# A nanobody against the helical surface of a Kriegella HPt domain-containing protein

The nanobody covered a helical surface of its target, an HPt domain-containing protein from Kriegella, where exposed hydrophobic side chains lay beside acidic and basic ones. All structures and binding changes described here were computed predictions, not measurements. Residues were numbered sequentially along each chain, without an antibody numbering scheme.

Target sequence: MKNFKTLQSLTKNNANSDAANIDLKPLYDDCMGDCDMLEELIGLYKKNILEFVGQTKINLENQDCKGLKFSIHKLKCSLLLLKTQDLFNIVEKMHVICVAEEDTGQLQNLFKCFLDSYPSIERAIDKQFLNLLNKE

Starting nanobody: QVQLQESGGGLVQAGGSLRLSCAGSGRTFDIVIMAWFRQAPGKEREFVSSISLSGSSIVYRDSVKGRFTIARDNAANAVYLQMNSLKPEDTAVYYCAAHLSGRSRLYWGQGTQVTVSS

The predicted pose of the binder on its target:
């Protein structure tokens, strides 16, 4: 009996990504079913991601940890709004490394992980938003 | 106002292929996403595929992934759905849809019938 649960856990490892766990329904309900407001919030999320990406490229090139911490702080509310926990965890690790002043190339690797993870999240958001519009 | 017109539906044997086209006219430069939906008799309309303006965000429903390919021609204001390895379960009316920036609704074509015989 207990071995059966362990086996099920192993077969579901890919289901824990941000893209697999994106759910617009809570935010849609918080907007009182207003798809215009939901579209604006999604747009702000995407804009804040792009601004973070652009600023982080500059901040890493210039070894500007103060600028990086500021950019991470600005992004965190957006990441929590859509519950994109994998991205949140990546930027928290970047913050910790910055505060400790012990970067040995880890910041570049974490940023690459961020960049590799985001496109699937965007696709999941787009699909769910279109499905909400289909039902309206 | 945007108008969408689908074409390319028809009758095909299982394992066959069809290519659907959707042409947009009117205020098309506001289109952010174009999509295909389908509706089988007695069922709710369901998402099939979508493509963003730049083509960088492409989505498929799981049951068509690897068999269907969406493509966009921005110069022609058109979207295409190449459907390969068709199954009887793909039988439906296929609808083109567009989402325009600042308009929280979908604009729909008239639909094109796809029938896959065994």
């Amino acid at each position: 009996m207990k071995n059966f649960k362990t086996l099920q856990s192993l077969t579901k490892n890919n289901a824990n990504s941000d893209a697999a766990n994106i759910d617009l329904k809570p935010l849609y309900d918080d907007c009182m079913g207003d798809c215009d407001m939901l579209e604006e919030l999604i747009g702000l999320y995407k804009k804040n991601i792009l601004e973070f990406v652009g600023q982080t490229k500059i901040n890493l090139e210039n070894q500007d940890c103060k600028g990086l911490k500021f950019s991470i702080h600005k992004l965190k509310c957006s990441l929590l709004l859509l519950k994109t926990q994998d991205l949140f965890n990546i930027v928290e690790k970047m913050h910790v490394i910055c505060v400790a002043e012990e970067d040995t190339g880890q910041l570049q690797n974490l940023f690459k992980c961020f960049l590799d993870s985001y496109p699937s999240i965007e696709r999941a958001i787009d699909k769910q938003f279109l499905n909400l519009l289909n039902k309206e | 106002q945007v108008q969408l017109q689908e074409s390319g539906g028809g009758l095909v044997q299982a394992g066959g292929s069809l290519r659907l086209s959707c042409a947009g006219s009117g205020r098309t430069f506001d289109i952010v996403i174009m999509a295909w939906f389908r509706q089988a008799p007695g069922k709710e309309r369901e998402f099939v595929s979508s493509i963003s303006l730049s083509g960088s965000s492409i989505v498929y429903r799981d049951s068509v992934k690897g068999r269907f390919t969406i493509a966009r021609d921005n110069a022609a204001n058109a979207v295409y759905l190449q459907m390969n390895s068709l199954k009887p379960e793909d039988t439906a009316v296929y609808y083109c849809a567009a989402h325009l920036s600042g308009r929280s609704r979908l604009y729909w074509g008239q639909g094109t019938q796809v029938t896959v015989s065994s």

In the starting model, the binder's framework residues Phe37, Phe47 and Trp108 lay across target Lys127, Leu130 and Asn134, and its Arg45 hydrogen-bonded to Asn134. Ile33 of CDR1 also met target Leu130. In CDR2, Ser57 hydrogen-bonded to target Asp126, while Val59 rested against target Arg123 and Lys127.

In CDR3, His99 hydrogen-bonded to target Glu39 and lay against target Phe129 and Leu133. Binder Ser104 met target Cys35 and made a backbone hydrogen bond with target Asp36, and binder Leu106 covered target Leu133 and Asn134. Each mutant was built on and compared with the baseline, the best design up to that point.

## 1. S50P and L100F

The S50P/L100F mutant seemed, by prediction, to bind less strongly than the baseline. Binder Ser50 had only grazed target Leu130, and binder Leu100 had no steady partner. The mutant could not be placed reliably, so contacts did not explain the loss, although proline may have disturbed the backbone. Neither mutation was kept.

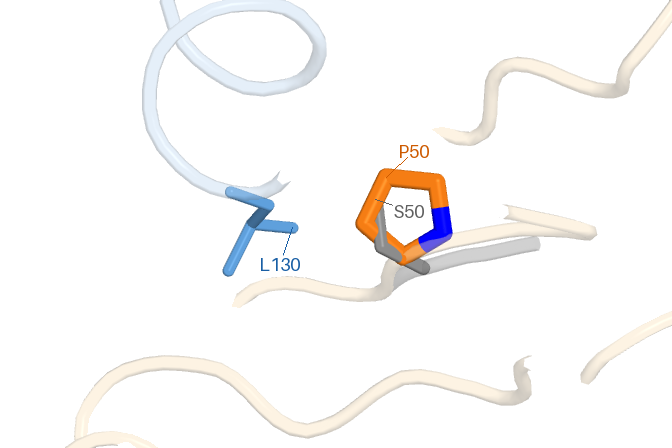
S50P is laid onto the earlier pose near target Leu130, with the old side chain gray, the new one orange and target residues blue. Each close-up shows one of several predicted models, with close polar atoms joined by dashes; the text counts only contacts that most of the models share.

## 2. S57T and R105K

The modelled S57T/R105K mutant probably bound about as well as the baseline, which was retained. Binder Thr57 exchanged serine's hydrogen bond to target Asp126 for one to Glu122 and leaned on target Glu122 and Arg123, plausibly an even trade between carboxylates. Binder Lys105, like the arginine before it, merely brushed target Leu133.

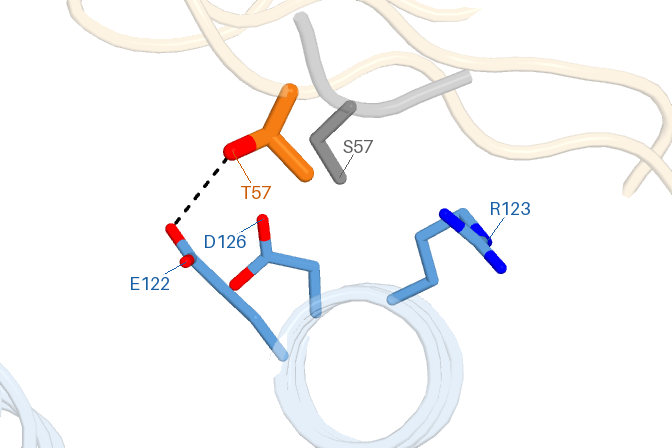
S57T is shown with target Glu122, Arg123 and Asp126.

## 3. S57N and S104I

The binder was changed by S57N and S104I, and a severe impairment of predicted binding followed. The serines had hydrogen-bonded to target Asp126 and Asp36, respectively, whereas the mutant had no dependable binding mode and was discarded. A branched isoleucine may have crowded CDR3 where its backbone approached the target.

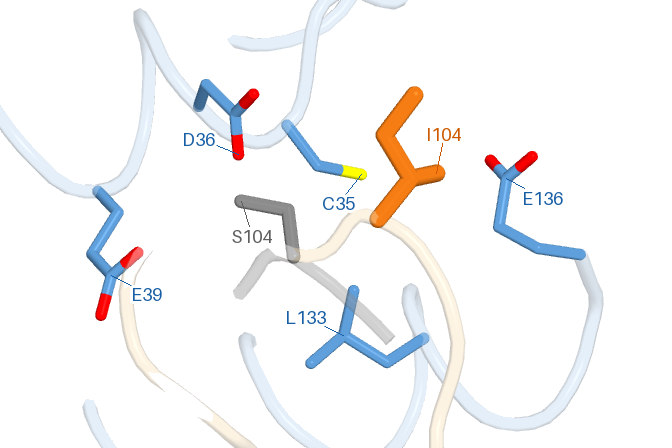
S104I is shown with target Cys35, Asp36, Glu39, Leu133 and Glu136.

## 4. S57N and S104G

Against the target, S57N with S104G made for an essentially unchanged binder in the prediction, and the baseline stood. Binder Asn57 hydrogen-bonded to target Glu122 as well as Asp126. Binder Gly104 lost serine's contact with target Cys35 but kept the backbone bond to Asp36, and binder Gly102 gained one to target Glu39. This mutant differed from the previous one only at position 104, which implicated isoleucine in that loss.

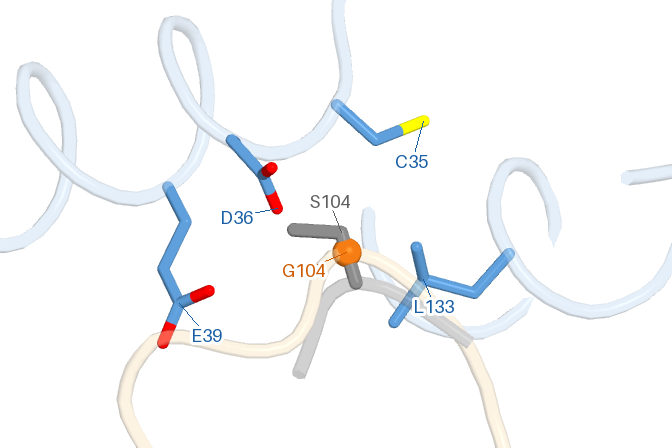
S104G is shown with target Cys35, Asp36, Glu39 and Leu133.

## 5. I58E and V59R

Owing to I58E and V59R, the modelled complex weakened greatly, and both were dropped. Binder Ile58 had only skimmed target Arg123, but binder Val59 had rested on Arg123 and Lys127. An arginine facing these basic residues could have been repelled, though no reliable pose emerged and the glutamate may also have contributed.

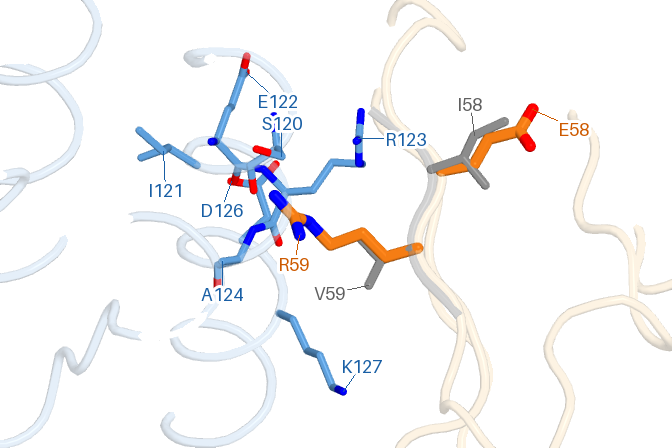
V59R and I58E are laid onto the earlier pose near target residues including Arg123 and Lys127.

## 6. L100I and L106F

L100I and L106F in the binder were expected to lower affinity sharply and were not kept. Binder Leu100 had lacked a steady contact, whereas Leu106 had fitted against target Leu133 and Asn134. A rigid aromatic ring may have been too bulky there, but the mutant's placement was too uncertain to show this.

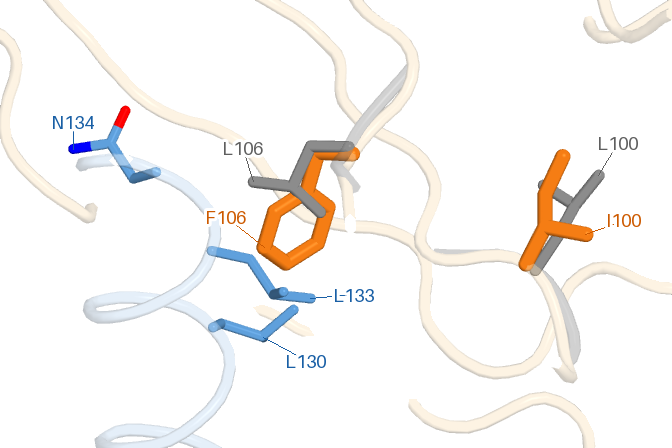
L106F and L100I are laid onto the earlier pose near target Leu130, Leu133 and Asn134.

## 7. I33V and L100D

The I33V/L100D mutant seemed in the model to bind about as strongly as the baseline, which stayed in place. The shorter binder Val33 still reached target Leu130. Binder Asp100, like leucine, had no steady partner, which probably explained why so large a chemical change was tolerated.

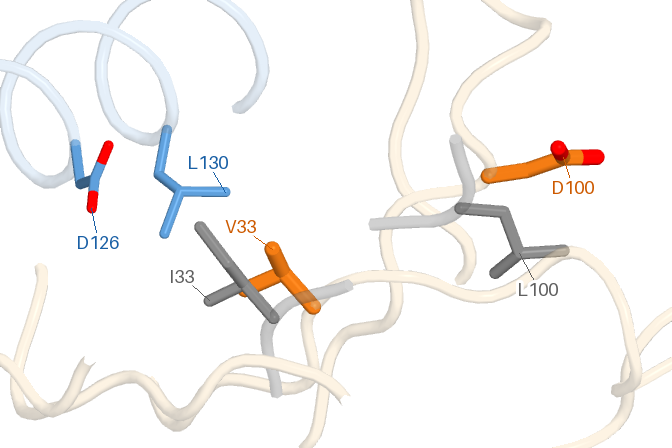
I33V and L100D are shown with target Asp126 and Leu130.

## 8. V59E and H99R

The V59E/H99R mutant probably bound worse, according to the prediction, and was set aside. Each new charge looked complementary, since binder Val59 had faced target Arg123 and Lys127 and binder His99 had bonded to target Glu39. Yet no trustworthy pose was found. The fit of valine, or of histidine against target Phe129 and Leu133, may have mattered more than charge pairing.

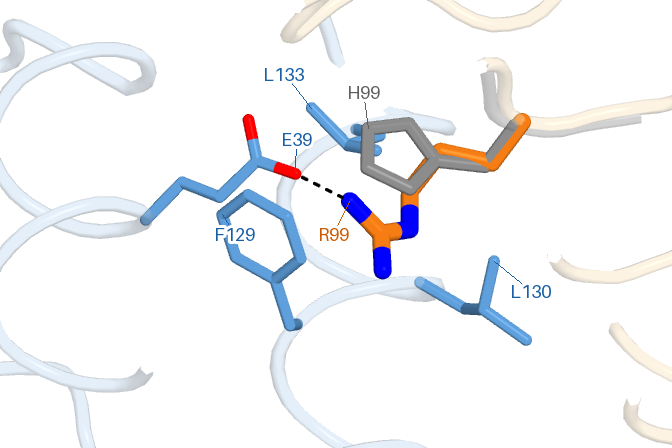
H99R is shown with target Glu39, Phe129, Leu130 and Leu133.

## 9. S52R and S104G

The binder was changed by S52R and S104G, and predicted binding was enhanced. Binder Ser52 had made no steady contact, but the longer Arg52 formed a salt bridge with target Asp126, despite approaching the like charge of target Lys46. Binder Ser57 lost its hydrogen bond to that aspartate.

Binder Gly104 preserved the backbone bond to target Asp36, and binder Gly102 again gained one to target Glu39. The salt bridge and the adjusted loop could both have helped, as neither mutation was tested alone. This mutant became the baseline.

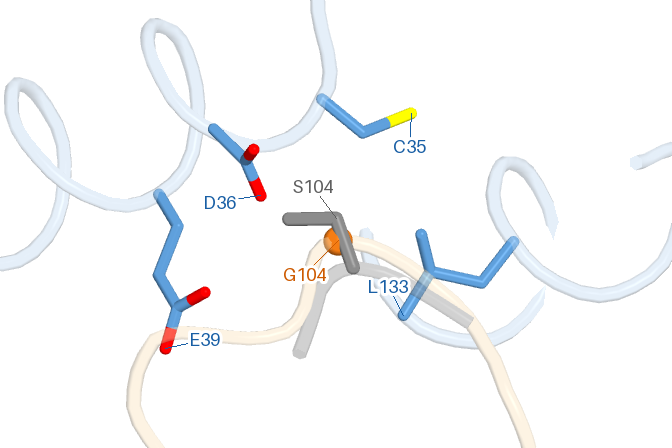
S104G is shown with target Cys35, Asp36, Glu39 and Leu133.

## 10. S101G and G104R

S101G with G104R made for a far worse predicted binder, and neither was adopted. Binder Ser101 had scarcely reached target Glu39, while binder Gly104 had bonded to target Asp36. The mutant lacked a reliable pose. Arginine's bulk may have outweighed any attraction to these acids, or the new glycine may have loosened the loop.

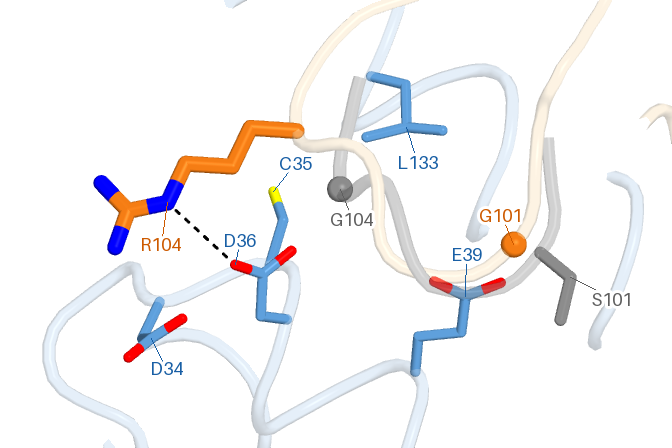
G104R and S101G are shown with target Asp34, Cys35, Asp36, Glu39 and Leu133.

## 11. S57E and G104L

Owing to S57E and G104L, the computed complex weakened markedly, and the baseline stood. The new contacts could not be assigned. Leucine may have obstructed the backbone approach of binder Gly104 to target Asp36, while glutamate brought negative charge to where binder Ser57 had skirted target Glu122, Arg123 and Asp126, a mostly acidic group.

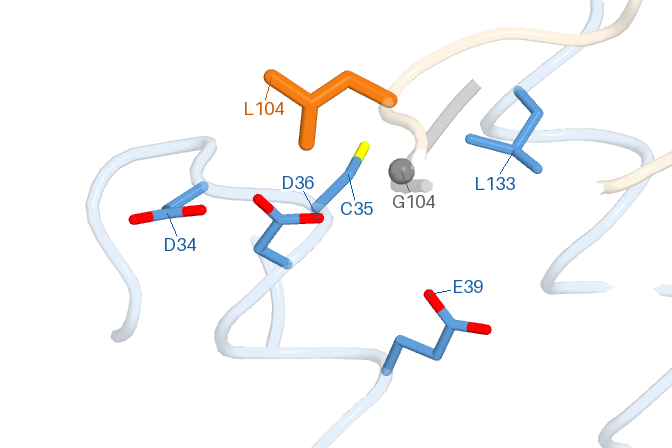
G104L is shown with target Asp34, Cys35, Asp36, Glu39 and Leu133.

## 12. I33V and R52I

I33V and R52I were expected to lower affinity greatly and were discarded. No dependable pose remained, but isoleucine could not have replaced the salt bridge from binder Arg52 to target Asp126. That loss was the likelier cause, since binder Val33 had preserved the contact with target Leu130 in mutant 7.

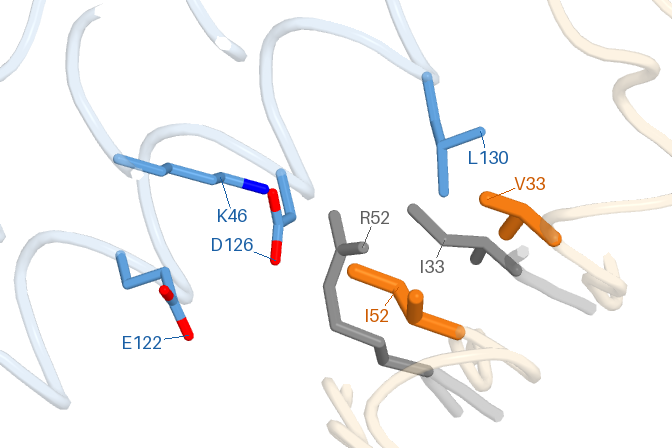
R52I and I33V are shown with target Lys46, Glu122, Asp126 and Leu130.

## 13. I33L and R52Y

The I33L/R52Y mutant seemed, as modelled, to bind less strongly than the baseline and was not kept. Binder Leu33 still met target Leu130, and binder Tyr52 replaced the salt bridge with hydrogen bonds to target Lys46 and Asp126. At target Glu39, binder His99 gained packing while binder Gly102 lost its backbone bond. A neutral hydroxyl may have been an incomplete substitute for arginine's charge.

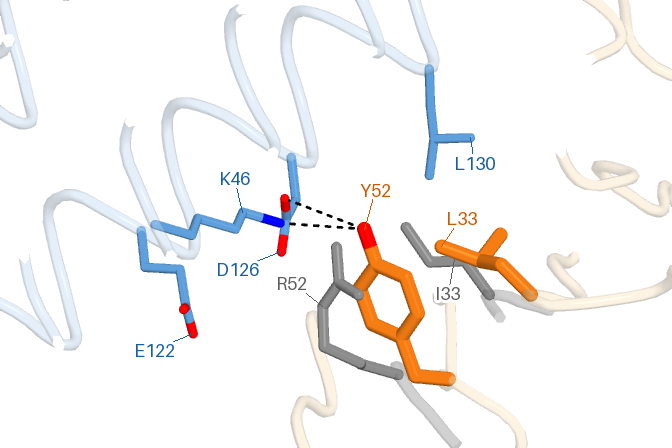
R52Y and I33L are shown with target Lys46, Glu122, Asp126 and Leu130.

## 14. G102S and G104N

The binder was changed by G102S and G104N, and predicted binding was heavily impaired. The glycines had made backbone bonds to target Glu39 and Asp36, respectively. Added side chains may have crowded this loop or restricted its conformation, though the mutant could not be positioned with confidence. Both glycines were retained.

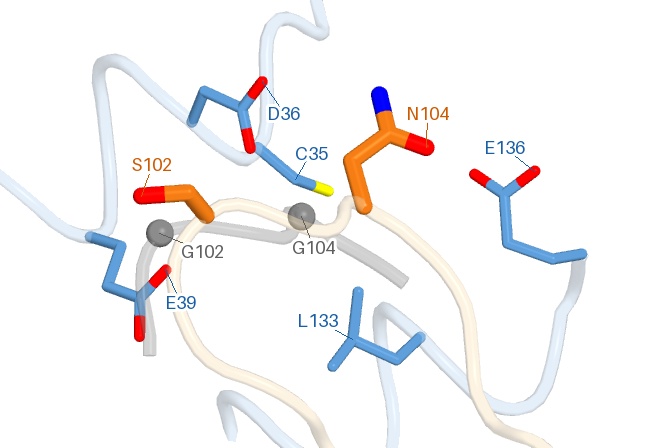
G104N and G102S are shown with target Cys35, Asp36, Glu39, Leu133 and Glu136.

## 15. A35L and G104D

A35L with G104D made for a much worse predicted binder, and both were dropped. Without a credible pose, the cause remained open. Aspartate in place of binder Gly104 may have been repelled by target Asp36 and Glu39, and leucine may have overfilled the space where binder Ala35 had grazed target Leu130.

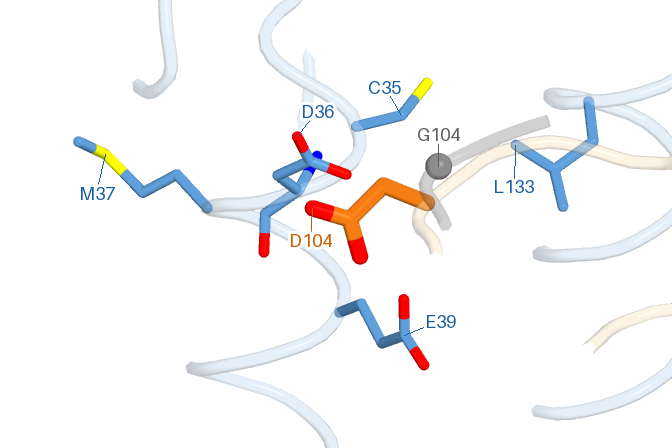
G104D is laid onto the earlier pose near target Cys35, Asp36, Met37, Glu39 and Leu133.

## 16. R52Y and S57G

With R52Y and S57G, the nanobody made a worse predicted binder, leaving the baseline unchanged. Binder Tyr52 lay against target Asp126 and hydrogen-bonded to it, while binder Gly57 lost serine's faint contacts with target Glu122, Arg123 and Asp126. As in mutant 13, the decline was consistent with a preference for a salt bridge at position 52.

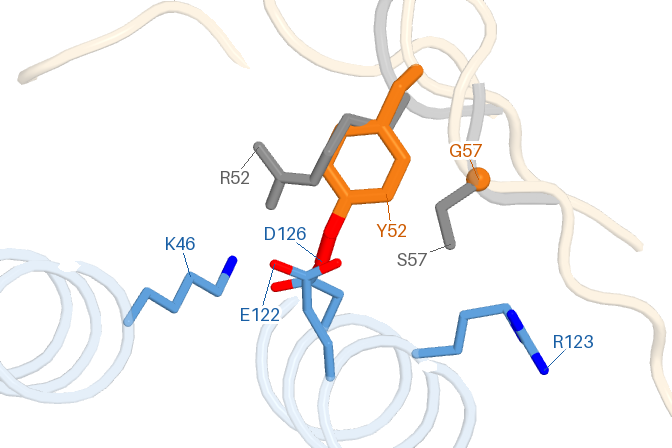
R52Y and S57G are shown with target Lys46, Glu122, Arg123 and Asp126.

## 17. V32R and S57Y

Owing to V32R and S57Y, the modelled complex strengthened, and this mutant became the baseline. Binder Val32 had lacked a steady partner, whereas Arg32 formed salt bridges with target Glu39 and Asp126, although it too lay near target Lys46. Binder Tyr57 spread over target Pro119, Glu122 and Arg123, where serine had offered little surface, and binder Arg52 gained a salt bridge to target Glu122. Charge pairing and broader packing were both plausible causes, but their shares could not be separated.

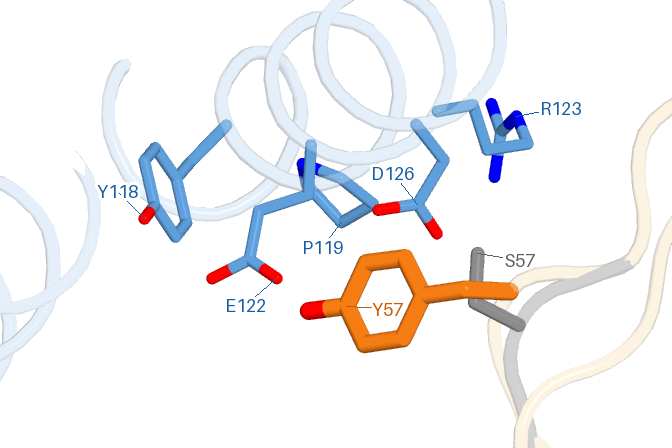
S57Y is shown with target Tyr118, Pro119, Glu122, Arg123 and Asp126.

## 18. I58L and S101Q

I58L and S101Q were expected to leave affinity about the same and were not adopted. Before and after mutation, binder residue 58 only brushed target Arg123, and binder residue 101 only brushed target Glu39. These substitutions probably lay too far toward the rim to matter.

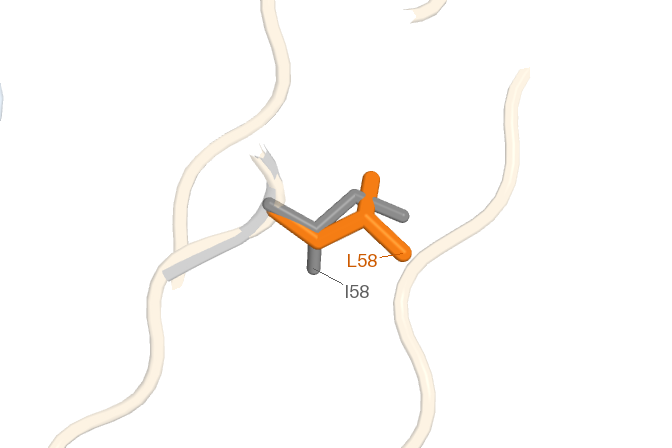
I58L is shown with no target residue close enough to be drawn.

## The best design and the target's preferences

The best design overall was mutant 17, which carried V32R, S52R, S57Y and S104G. It was predicted to bind far better than the starting nanobody, with moderate confidence in its modelled interface.

Final nanobody: QVQLQESGGGLVQAGGSLRLSCAGSGRTFDIRIMAWFRQAPGKEREFVSSIRLSGSYIVYRDSVKGRFTIARDNAANAVYLQMNSLKPEDTAVYYCAAHLSGRGRLYWGQGTQVTVSS

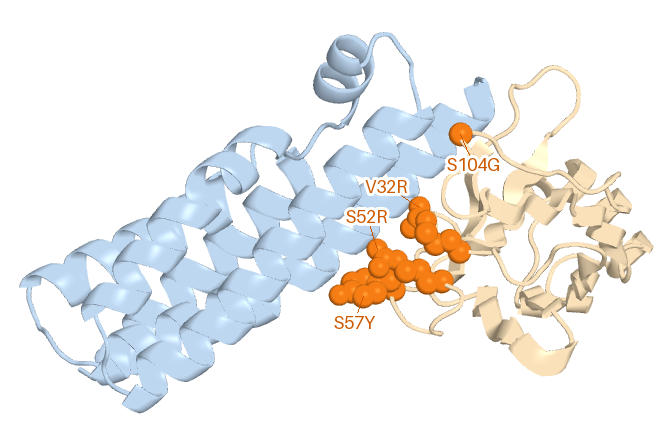
The whole final complex is shown with the target pale blue, the binder pale orange and the side chains that differ from the start as orange spheres.

The predictions favored long, positive side chains at binder positions 32 and 52, reaching target Glu39, Glu122 and Asp126 despite nearby Lys46. Mutants with tyrosine or isoleucine in place of Arg52 fared worse. Binder position 57 accepted small polar residues and, in the best design, an aromatic ring against target Pro119, Glu122 and Arg123.

The favored designs kept binder Ile33, Phe37, Phe47, Val59, His99, Leu106 and Trp108 packed along the target helix from Arg123 to Asn134, with binder Arg45 hydrogen-bonded to Asn134. Mutants carrying a charge at binder position 59, arginine at 99, phenylalanine at 106, proline at 50 or leucine at 35 were disfavored, though each also carried another mutation.

Beside target Asp36 and Glu39, the predictions favored a compact CDR3 bonding through its backbone, with glycine at binder position 102 and glycine or serine at 104. Every mutant with a larger residue at 104, whether hydrophobic, polar or charged, was predicted to bind far worse, making bulk there the clearest thing to avoid.